# Designing a minibinder for a hemerythrin domain protein

The target was the hemerythrin HHE cation binding domain-containing protein.

Target sequence: MPSTTPRTQPSRKTATRSAAAPRTKTPDAVALLRADHKLVSELFDQFEKSRSTAKKKQLVAQICLELTVHAQVEEEIFYPEVQAALKDKELVPEARVEHQSIKDLIAAVEGVEPGGEDYDAKVKVMSEWVKHHVKEEQNEMFPKAKKSGLDMAELGERIAQRKEELLAQEQAKH

Starting minibinder: QEFDLSEEEFEEIMRSAFGREYYRRYRSIFQALYETFRSLREKFGMSPEEAIRLMRKLFGPQYKEQFDALLERLRRRQ

In silico complex, binder last:
Amino acid sequence: MPSTTPRTQPSRKTATRSAAAPRTKTPDAVALLRADHKLVSELFDQFEKSRSTAKKKQLVAQICLELTVHAQVEEEIFYPEVQAALKDKELVPEARVEHQSIKDLIAAVEGVEPGGEDYDAKVKVMSEWVKHHVKEEQNEMFPKAKKSGLDMAELGERIAQRKEELLAQEQAKH
Amino acid sequence: QEFDLSEEEFEEIMRSAFGREYYRRYRSIFQALYETFRSLREKFGMSPEEAIRLMRKLFGPQYKEQFDALLERLRRRQ
Repeated sequence: MPSTTPRTQPSRKTATRSAAAPRTKTPDAVALLRADHKLVSELFDQFEKSRSTAKKKQLVAQICLELTVHAQVEEEIFYPEVQAALKDKELVPEARVEHQSIKDLIAAVEGVEPGGEDYDAKVKVMSEWVKHHVKEEQNEMFPKAKKSGLDMAELGERIAQRKEELLAQEQAKH
Repeated sequence: QEFDLSEEEFEEIMRSAFGREYYRRYRSIFQALYETFRSLREKFGMSPEEAIRLMRKLFGPQYKEQFDALLERLRRRQ
């Protein structure tokens, strides 16, 4: 005599296990910093292809703004956290030295009217040094930072907020 | 008489100016500075001295000893 008295379980319709709500507007710290690197690399490429002095001036102004803000958030937020977490005595100090060279290169380029091969040579020197600095961060510092136990999502939120503030400050100076 | 700097000479001079232990930590620095030097020589037609003097000027106090060593090497070859 088959008895079909199945147990009725309450439906679990209150679970919120749907795909996580998009909160991806703020990438983690390394993703944010890599995106800055990509943007600057693209701007340098556009500079090399351009034959317009006006476009070159616009590109360099954007490159210098992006580099200035990027270096500042690294120095204020990312580098201190990475240096402490890794107990680093070599990578972060060298990166700060390279930042000083980038700041000097920015100053040398921003103080000169665009045009001619001398200007283009200065931008070439800047682009090669930025490429070196970027490679060192992406190949050495960033992998170690990701393995350090630092909360990259939390650092990313701090960096993104600070970048927004710095961009507003730099633009207000004009 | 113009004497170019080979990659080996450039690296040796830079390594000597950094010191042996320091060079090992910053080998990619030499490569980047040499690539920059070659770009100035090849793309912009600068003499070796002109290229190194521009780099020294643009880097300010950074790597000054290294650029000075390169310039001294070039002077001794003249």

Every structure and outcome here was predicted by computer, and none was measured in an experiment.

## The patch around target Ala121

The first step, Phe44Lys, ranked far lower than the starting design. Phe44, on the binder's helix 2, had rested against target Asp120, Ala121 and Lys124. With lysine there, the calculation could not place the binder reliably, so there were no new contacts to read. Losing a broad, flat ring and bringing a positive charge near target Lys124 may both have contributed. The start remained the running best.

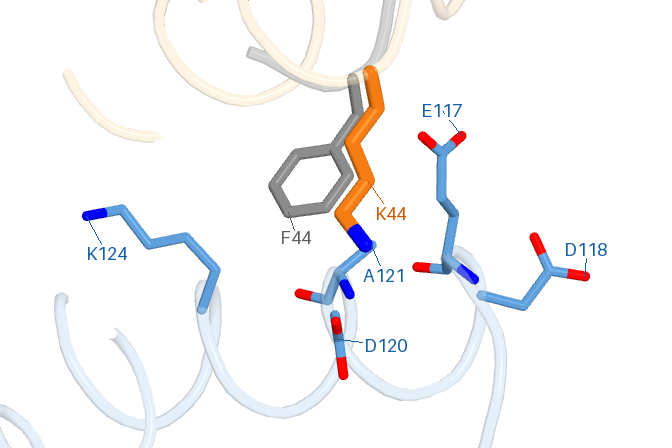
Phe44Lys, overlaid on the earlier design's pose, near target Asp120, Ala121 and Lys124, with the old side chain gray, the new one orange and target residues blue. Here and below, any dashes link polar atoms that lie close in one sampled model; some don't hold up in repeat predictions, and the text doesn't count them.

Next came Ser28Thr/Phe44His, which also scored far below the start. Binder Ser28, earlier in the same helix, had formed a hydrogen bond with target Glu136, but this variant's position on the target was again uncertain. Threonine keeps the hydroxyl while adding a branch, and histidine offers a smaller, more polar ring than phenylalanine. Their effects could not be separated, and neither was kept.

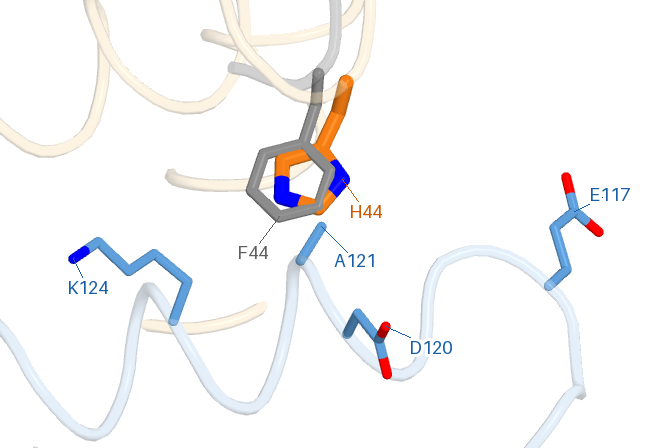
Phe44His beside target Glu117, Asp120, Ala121 and Lys124.

## Target Trp129 and the neighboring helix

Gln31Lys/Leu33Phe, both in helix 2, ranked higher than the start. Binder position 31 had no lasting contact with the target before or after. At position 33, phenylalanine lay against target Trp129, as leucine had. Elsewhere, binder Arg25 gained a salt bridge to target Glu94, while binder Phe59 lost its contact with target Ser101.

An aromatic ring may suit the tryptophan's broad face, and an extra positive charge may suit the acidic residues in this region. Neither mutation was tried alone, so the credit belonged to the pair, which was carried forward in the new running best.

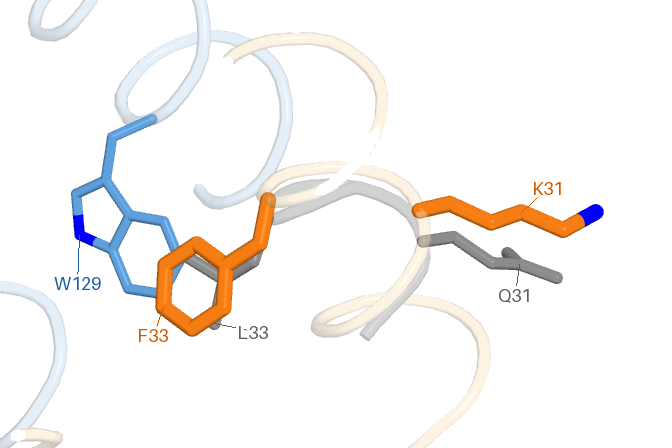
Leu33Phe and Gln31Lys, shown with target Trp129.

Gln62Leu, in the binder's helix 4, was predicted to be tolerated, with essentially no change in rank. Glutamine had only grazed target Val97, Gln100, Ser101 and Asp104, and leucine grazed Val97 and Ser101. With such light contact, trading a polar amide for a hydrocarbon apparently mattered little. The running best kept its glutamine.

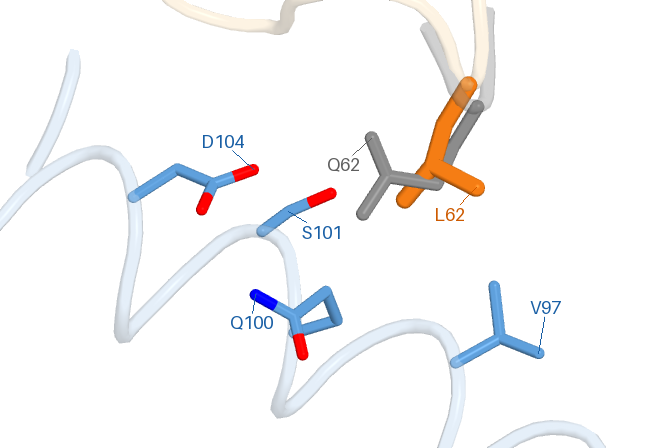
Gln62Leu near target Val97, Gln100, Ser101 and Asp104.

## Helix 2 along the target's glutamates and His132

The calculation strongly disfavored Arg24Ile/Ala32Tyr relative to the running best. Binder Arg24 had formed a salt bridge with Glu90 in a target loop, whereas isoleucine made no persistent contact. Binder Ala32 had nestled against target Trp129 and His132, but tyrosine retained only His132. The bridge from binder Arg25 to target Glu94 also disappeared, as did the contact between binder Ser39 and target Lys124.

A bulky ring in alanine's place could have nudged the helix aside, although the lost charge might explain the drop as well. Both mutations were discarded.

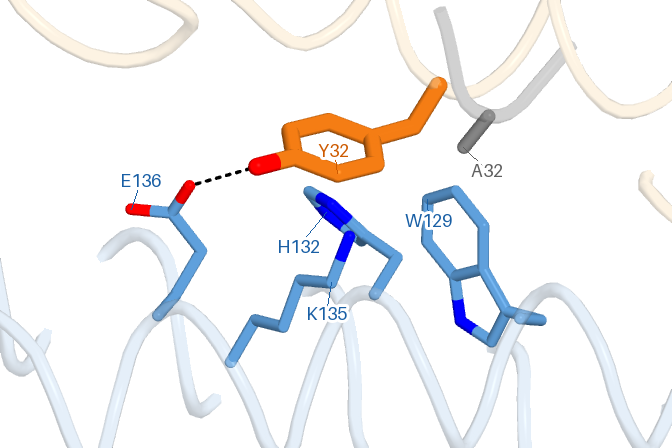
Ala32Tyr among target Trp129, His132, Lys135 and Glu136.

Arg25Ser/Lys43Arg scored level with the running best. Serine gave up the packing and salt bridge that binder Arg25 had made with target Glu94. At the far end of helix 2, arginine preserved binder Lys43's bridge to target Glu48, though its charge sat near target Lys124. Salt bridges exposed to water often contribute little, which may be why one could go, but the two mutations might also have offset each other. Neither was adopted.

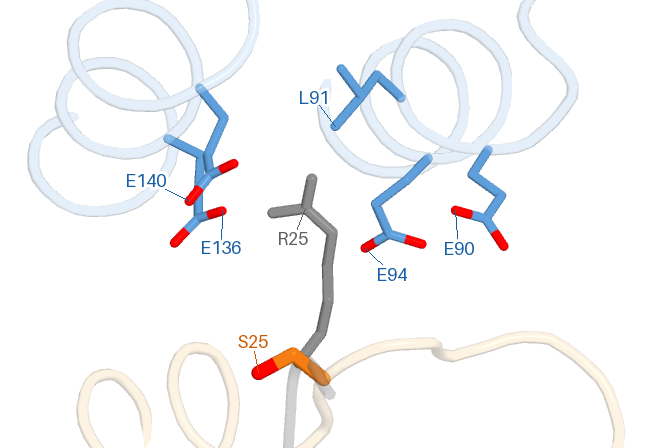
Arg25Ser with target Glu90, Leu91, Glu94, Glu136 and Glu140.

Glu35Lys was expected to enhance affinity over the running best. Binder Glu35, midway along helix 2, had brushed target Glu128, putting two negative groups near one another. Lysine lay along that glutamate and formed a salt bridge with it. Turning a likely repulsion into an attraction seemed to outweigh both the nearby positive charge of target Lys131 and the loss of contact between binder Ala32 and target Trp129. Lys35 joined Lys31 and Phe33 in the running best.

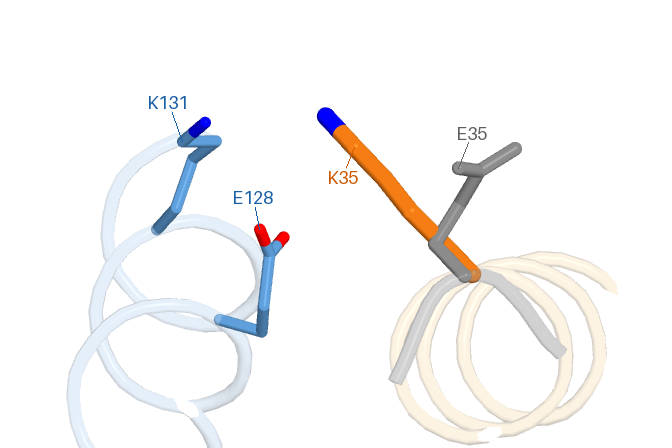
Glu35Lys next to target Glu128 and Lys131.

Ala32Gly/Gln62Leu ranked lower than this updated design. Glycine scarcely reached target His132, where alanine had fitted closely. Binder Gln62 had by now settled against target Val97 and Gln100, and leucine kept only Gln100. Binder Lys35 lost its hold on target Glu128, and binder Tyr63 left target Trp129.

New contacts appeared, from binder Ser28 to target Glu94 and from binder Thr36 and Ser39 to target Glu128, but evidently did not compensate. The pair was set aside.

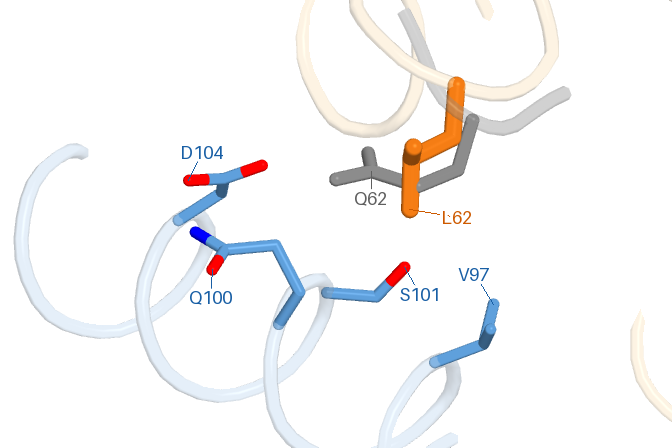
Gln62Leu, from the double mutant, beside target Val97, Gln100, Ser101 and Asp104.

On its own, Ala32Gly was predicted to be damaging too. Alanine's snug contact with target His132 gave way to glancing ones with His132 and Trp129. Binder Ser28 exchanged its hydrogen bond to target Glu136 for bonds to Glu94 and His132, the latter through backbone, and now merely leaned on Glu136. The packing and salt bridge between binder Lys35 and target Glu128 were lost again.

Removing one methyl group was thus enough to lower the rank. Glycine leaves a gap and favors helices less than alanine does, so it may have loosened the whole segment. Ala32 stayed.

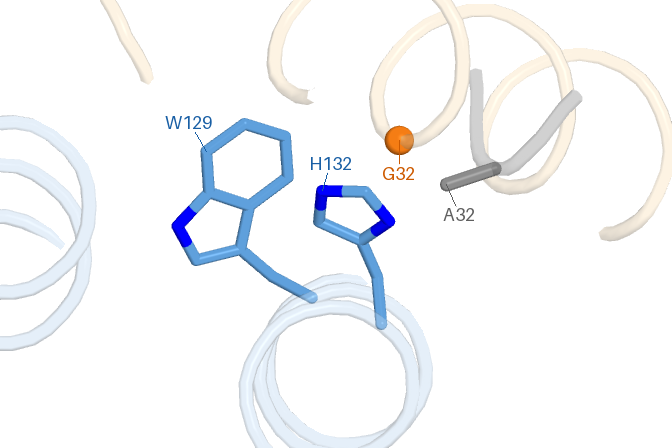
Ala32Gly facing target Trp129 and His132.

## The two ends of helix 2

Ile29Val/Phe44Met scored far below the running best. Valine still met target Trp129, as binder Ile29 had. Methionine kept phenylalanine's contacts with target Asp120 and Ala121 but not Lys124, and neighboring binder Lys43 lost its bridge to target Glu48. Both replacements were hydrophobic but offered less surface, which suggested a poorer fit without showing which mattered more. Neither was retained.

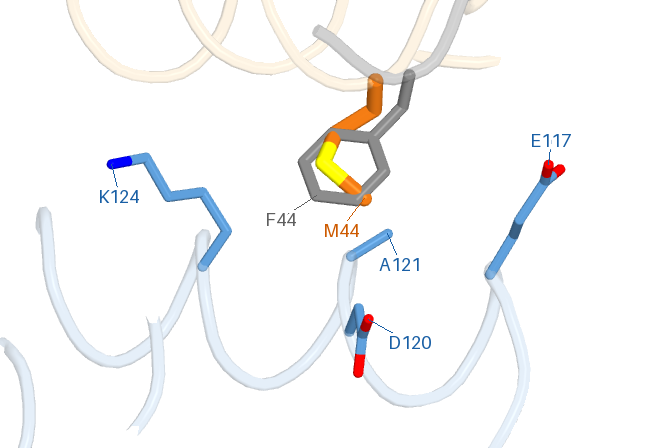
Phe44Met, from the double mutant, near target Glu117, Asp120, Ala121 and Lys124.

Phe44Met alone was expected to reduce affinity sharply, so this mutation was sufficient for a large drop. Yet methionine touched target Asp120, Ala121 and Lys124, just as phenylalanine had. Binder Thr36 even gained contact with target Glu128, and binder Leu54 with target Ala121. These contacts did not explain the result. Perhaps a flexible chain covered the patch less well than a rigid ring. Phe44 remained.

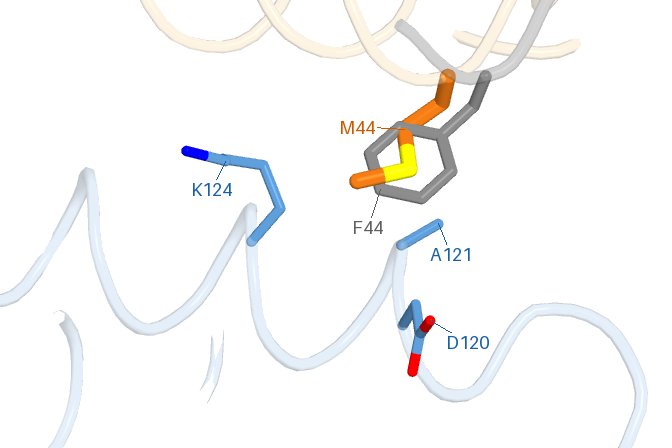
Phe44Met against target Asp120, Ala121 and Lys124.

Arg25Ala left the ranking about where it was. In the running best, binder Arg25 lay against target Glu90 and formed a salt bridge with it, while alanine only skimmed target Glu94. Together with the earlier serine variant, this suggested that the arginine was dispensable, possibly because binder Arg24 could also pair with Glu90. The running best was unchanged.

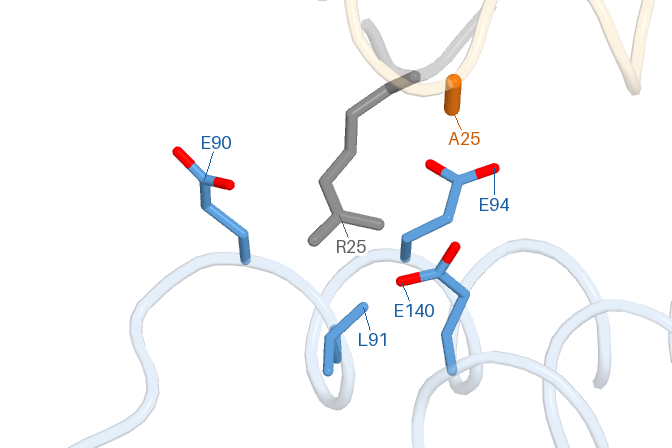
Arg25Ala near target Glu90, Leu91, Glu94 and Glu140.

Phe44Tyr was disfavored by the calculation, though less severely than methionine. Tyrosine preserved the contacts with target Asp120, Ala121 and Lys124, and binder Phe59 gained a backbone hydrogen bond with target Ser101. Again the contacts offered no clear cause. The six-membered ring probably preserved much of the fit, while the added hydroxyl may have been awkward to accommodate. It was not carried forward.

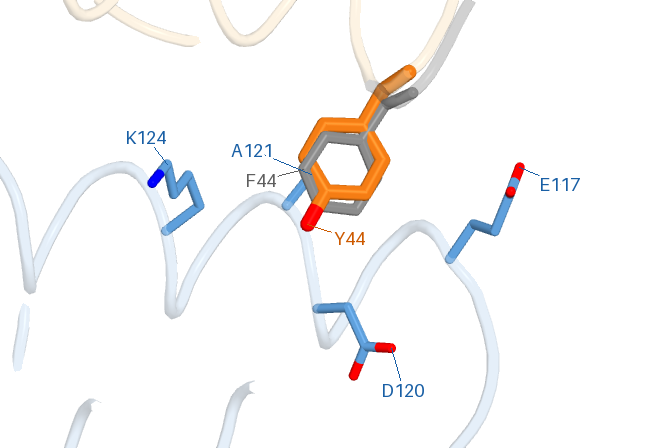
Phe44Tyr with target Glu117, Asp120, Ala121 and Lys124.

## The helix 2 face over target Trp129 and Val125

Ile29Val/Ala32Gly ranked lower than the running best. Valine maintained the contact with target Trp129, but glycine drew back from target His132, and the bridge between binder Lys35 and target Glu128 broke. This resembled Ala32Gly alone, leaving valine's share unclear. Both were dropped.

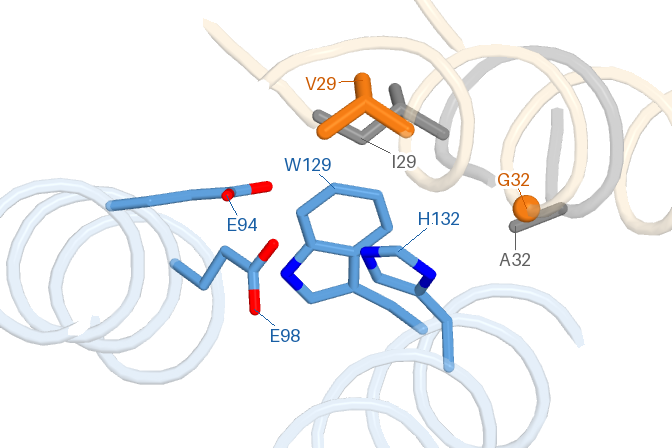
Ile29Val and Ala32Gly with target Glu94, Glu98, Trp129 and His132.

Ile29Val/Thr36Val was predicted to be damaging as well. Binder position 29 still touched target Trp129. At position 36, valine kept threonine's contact with target Val125 and added one with Glu128. No contact partner was lost to account for the decline. Slightly less coverage of the tryptophan, or the loss of a hydroxyl beside a glutamate, were possible reasons, but neither mutation was tested singly. The running best stood.

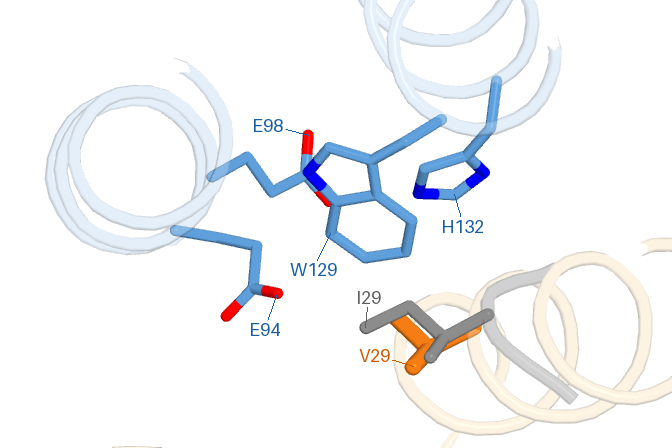
Ile29Val near target Glu94, Glu98, Trp129 and His132.

## The complex as a whole

The best design overall carried Gln31Lys/Leu33Phe/Glu35Lys. It ranked far higher than the start, and its interface was predicted with confidence.

Final minibinder: QEFDLSEEEFEEIMRSAFGREYYRRYRSIFKAFYKTFRSLREKFGMSPEEAIRLMRKLFGPQYKEQFDALLERLRRRQ

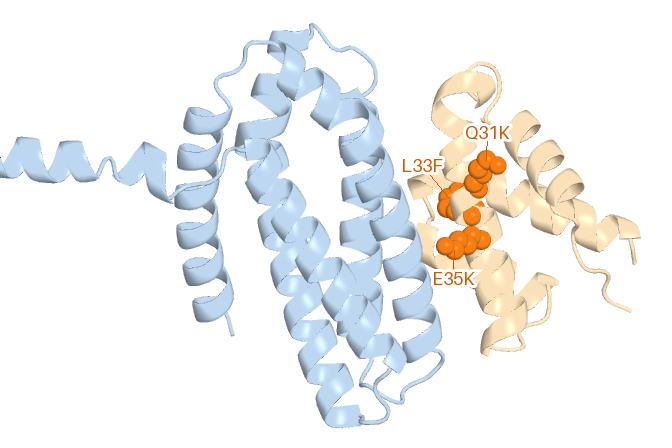
The final complex, with the target pale blue, the binder pale orange and the side chains that differ from the start as orange spheres.

## What the target wants from a binder

The predictions favored a hydrophobic center with suitably charged residues around it. Binder Ile29, Phe33, Phe59 and Tyr63 gathered around target Trp129, while binder Thr36, Leu40, Leu58 and Phe59 covered target Val125. Several of these were never varied, and Phe33 was favored only in company with Lys31.

The clearest preferences were for phenylalanine at binder position 44, over target Asp120, Ala121 and Lys124; alanine at 32, against target His132; and lysine rather than glutamate at 35, opposite target Glu128. Binder Arg24 and Lys43 supplied bridges to target Glu90 and Glu48, and binder Ser28 a hydrogen bond to Glu136, though their individual worth was not isolated. Binder position 25 accepted alanine, and 62 tolerated leucine in an earlier background.

The predictions argued against lysine, methionine or even tyrosine at binder position 44, and against glycine at 32. Histidine at 44, tyrosine at 32 and valine at 29 were also suspect, but appeared only in disfavored pairs. Keeping or adding contacts was not enough, and the calculation seemed to favor the right shape and charge at each site.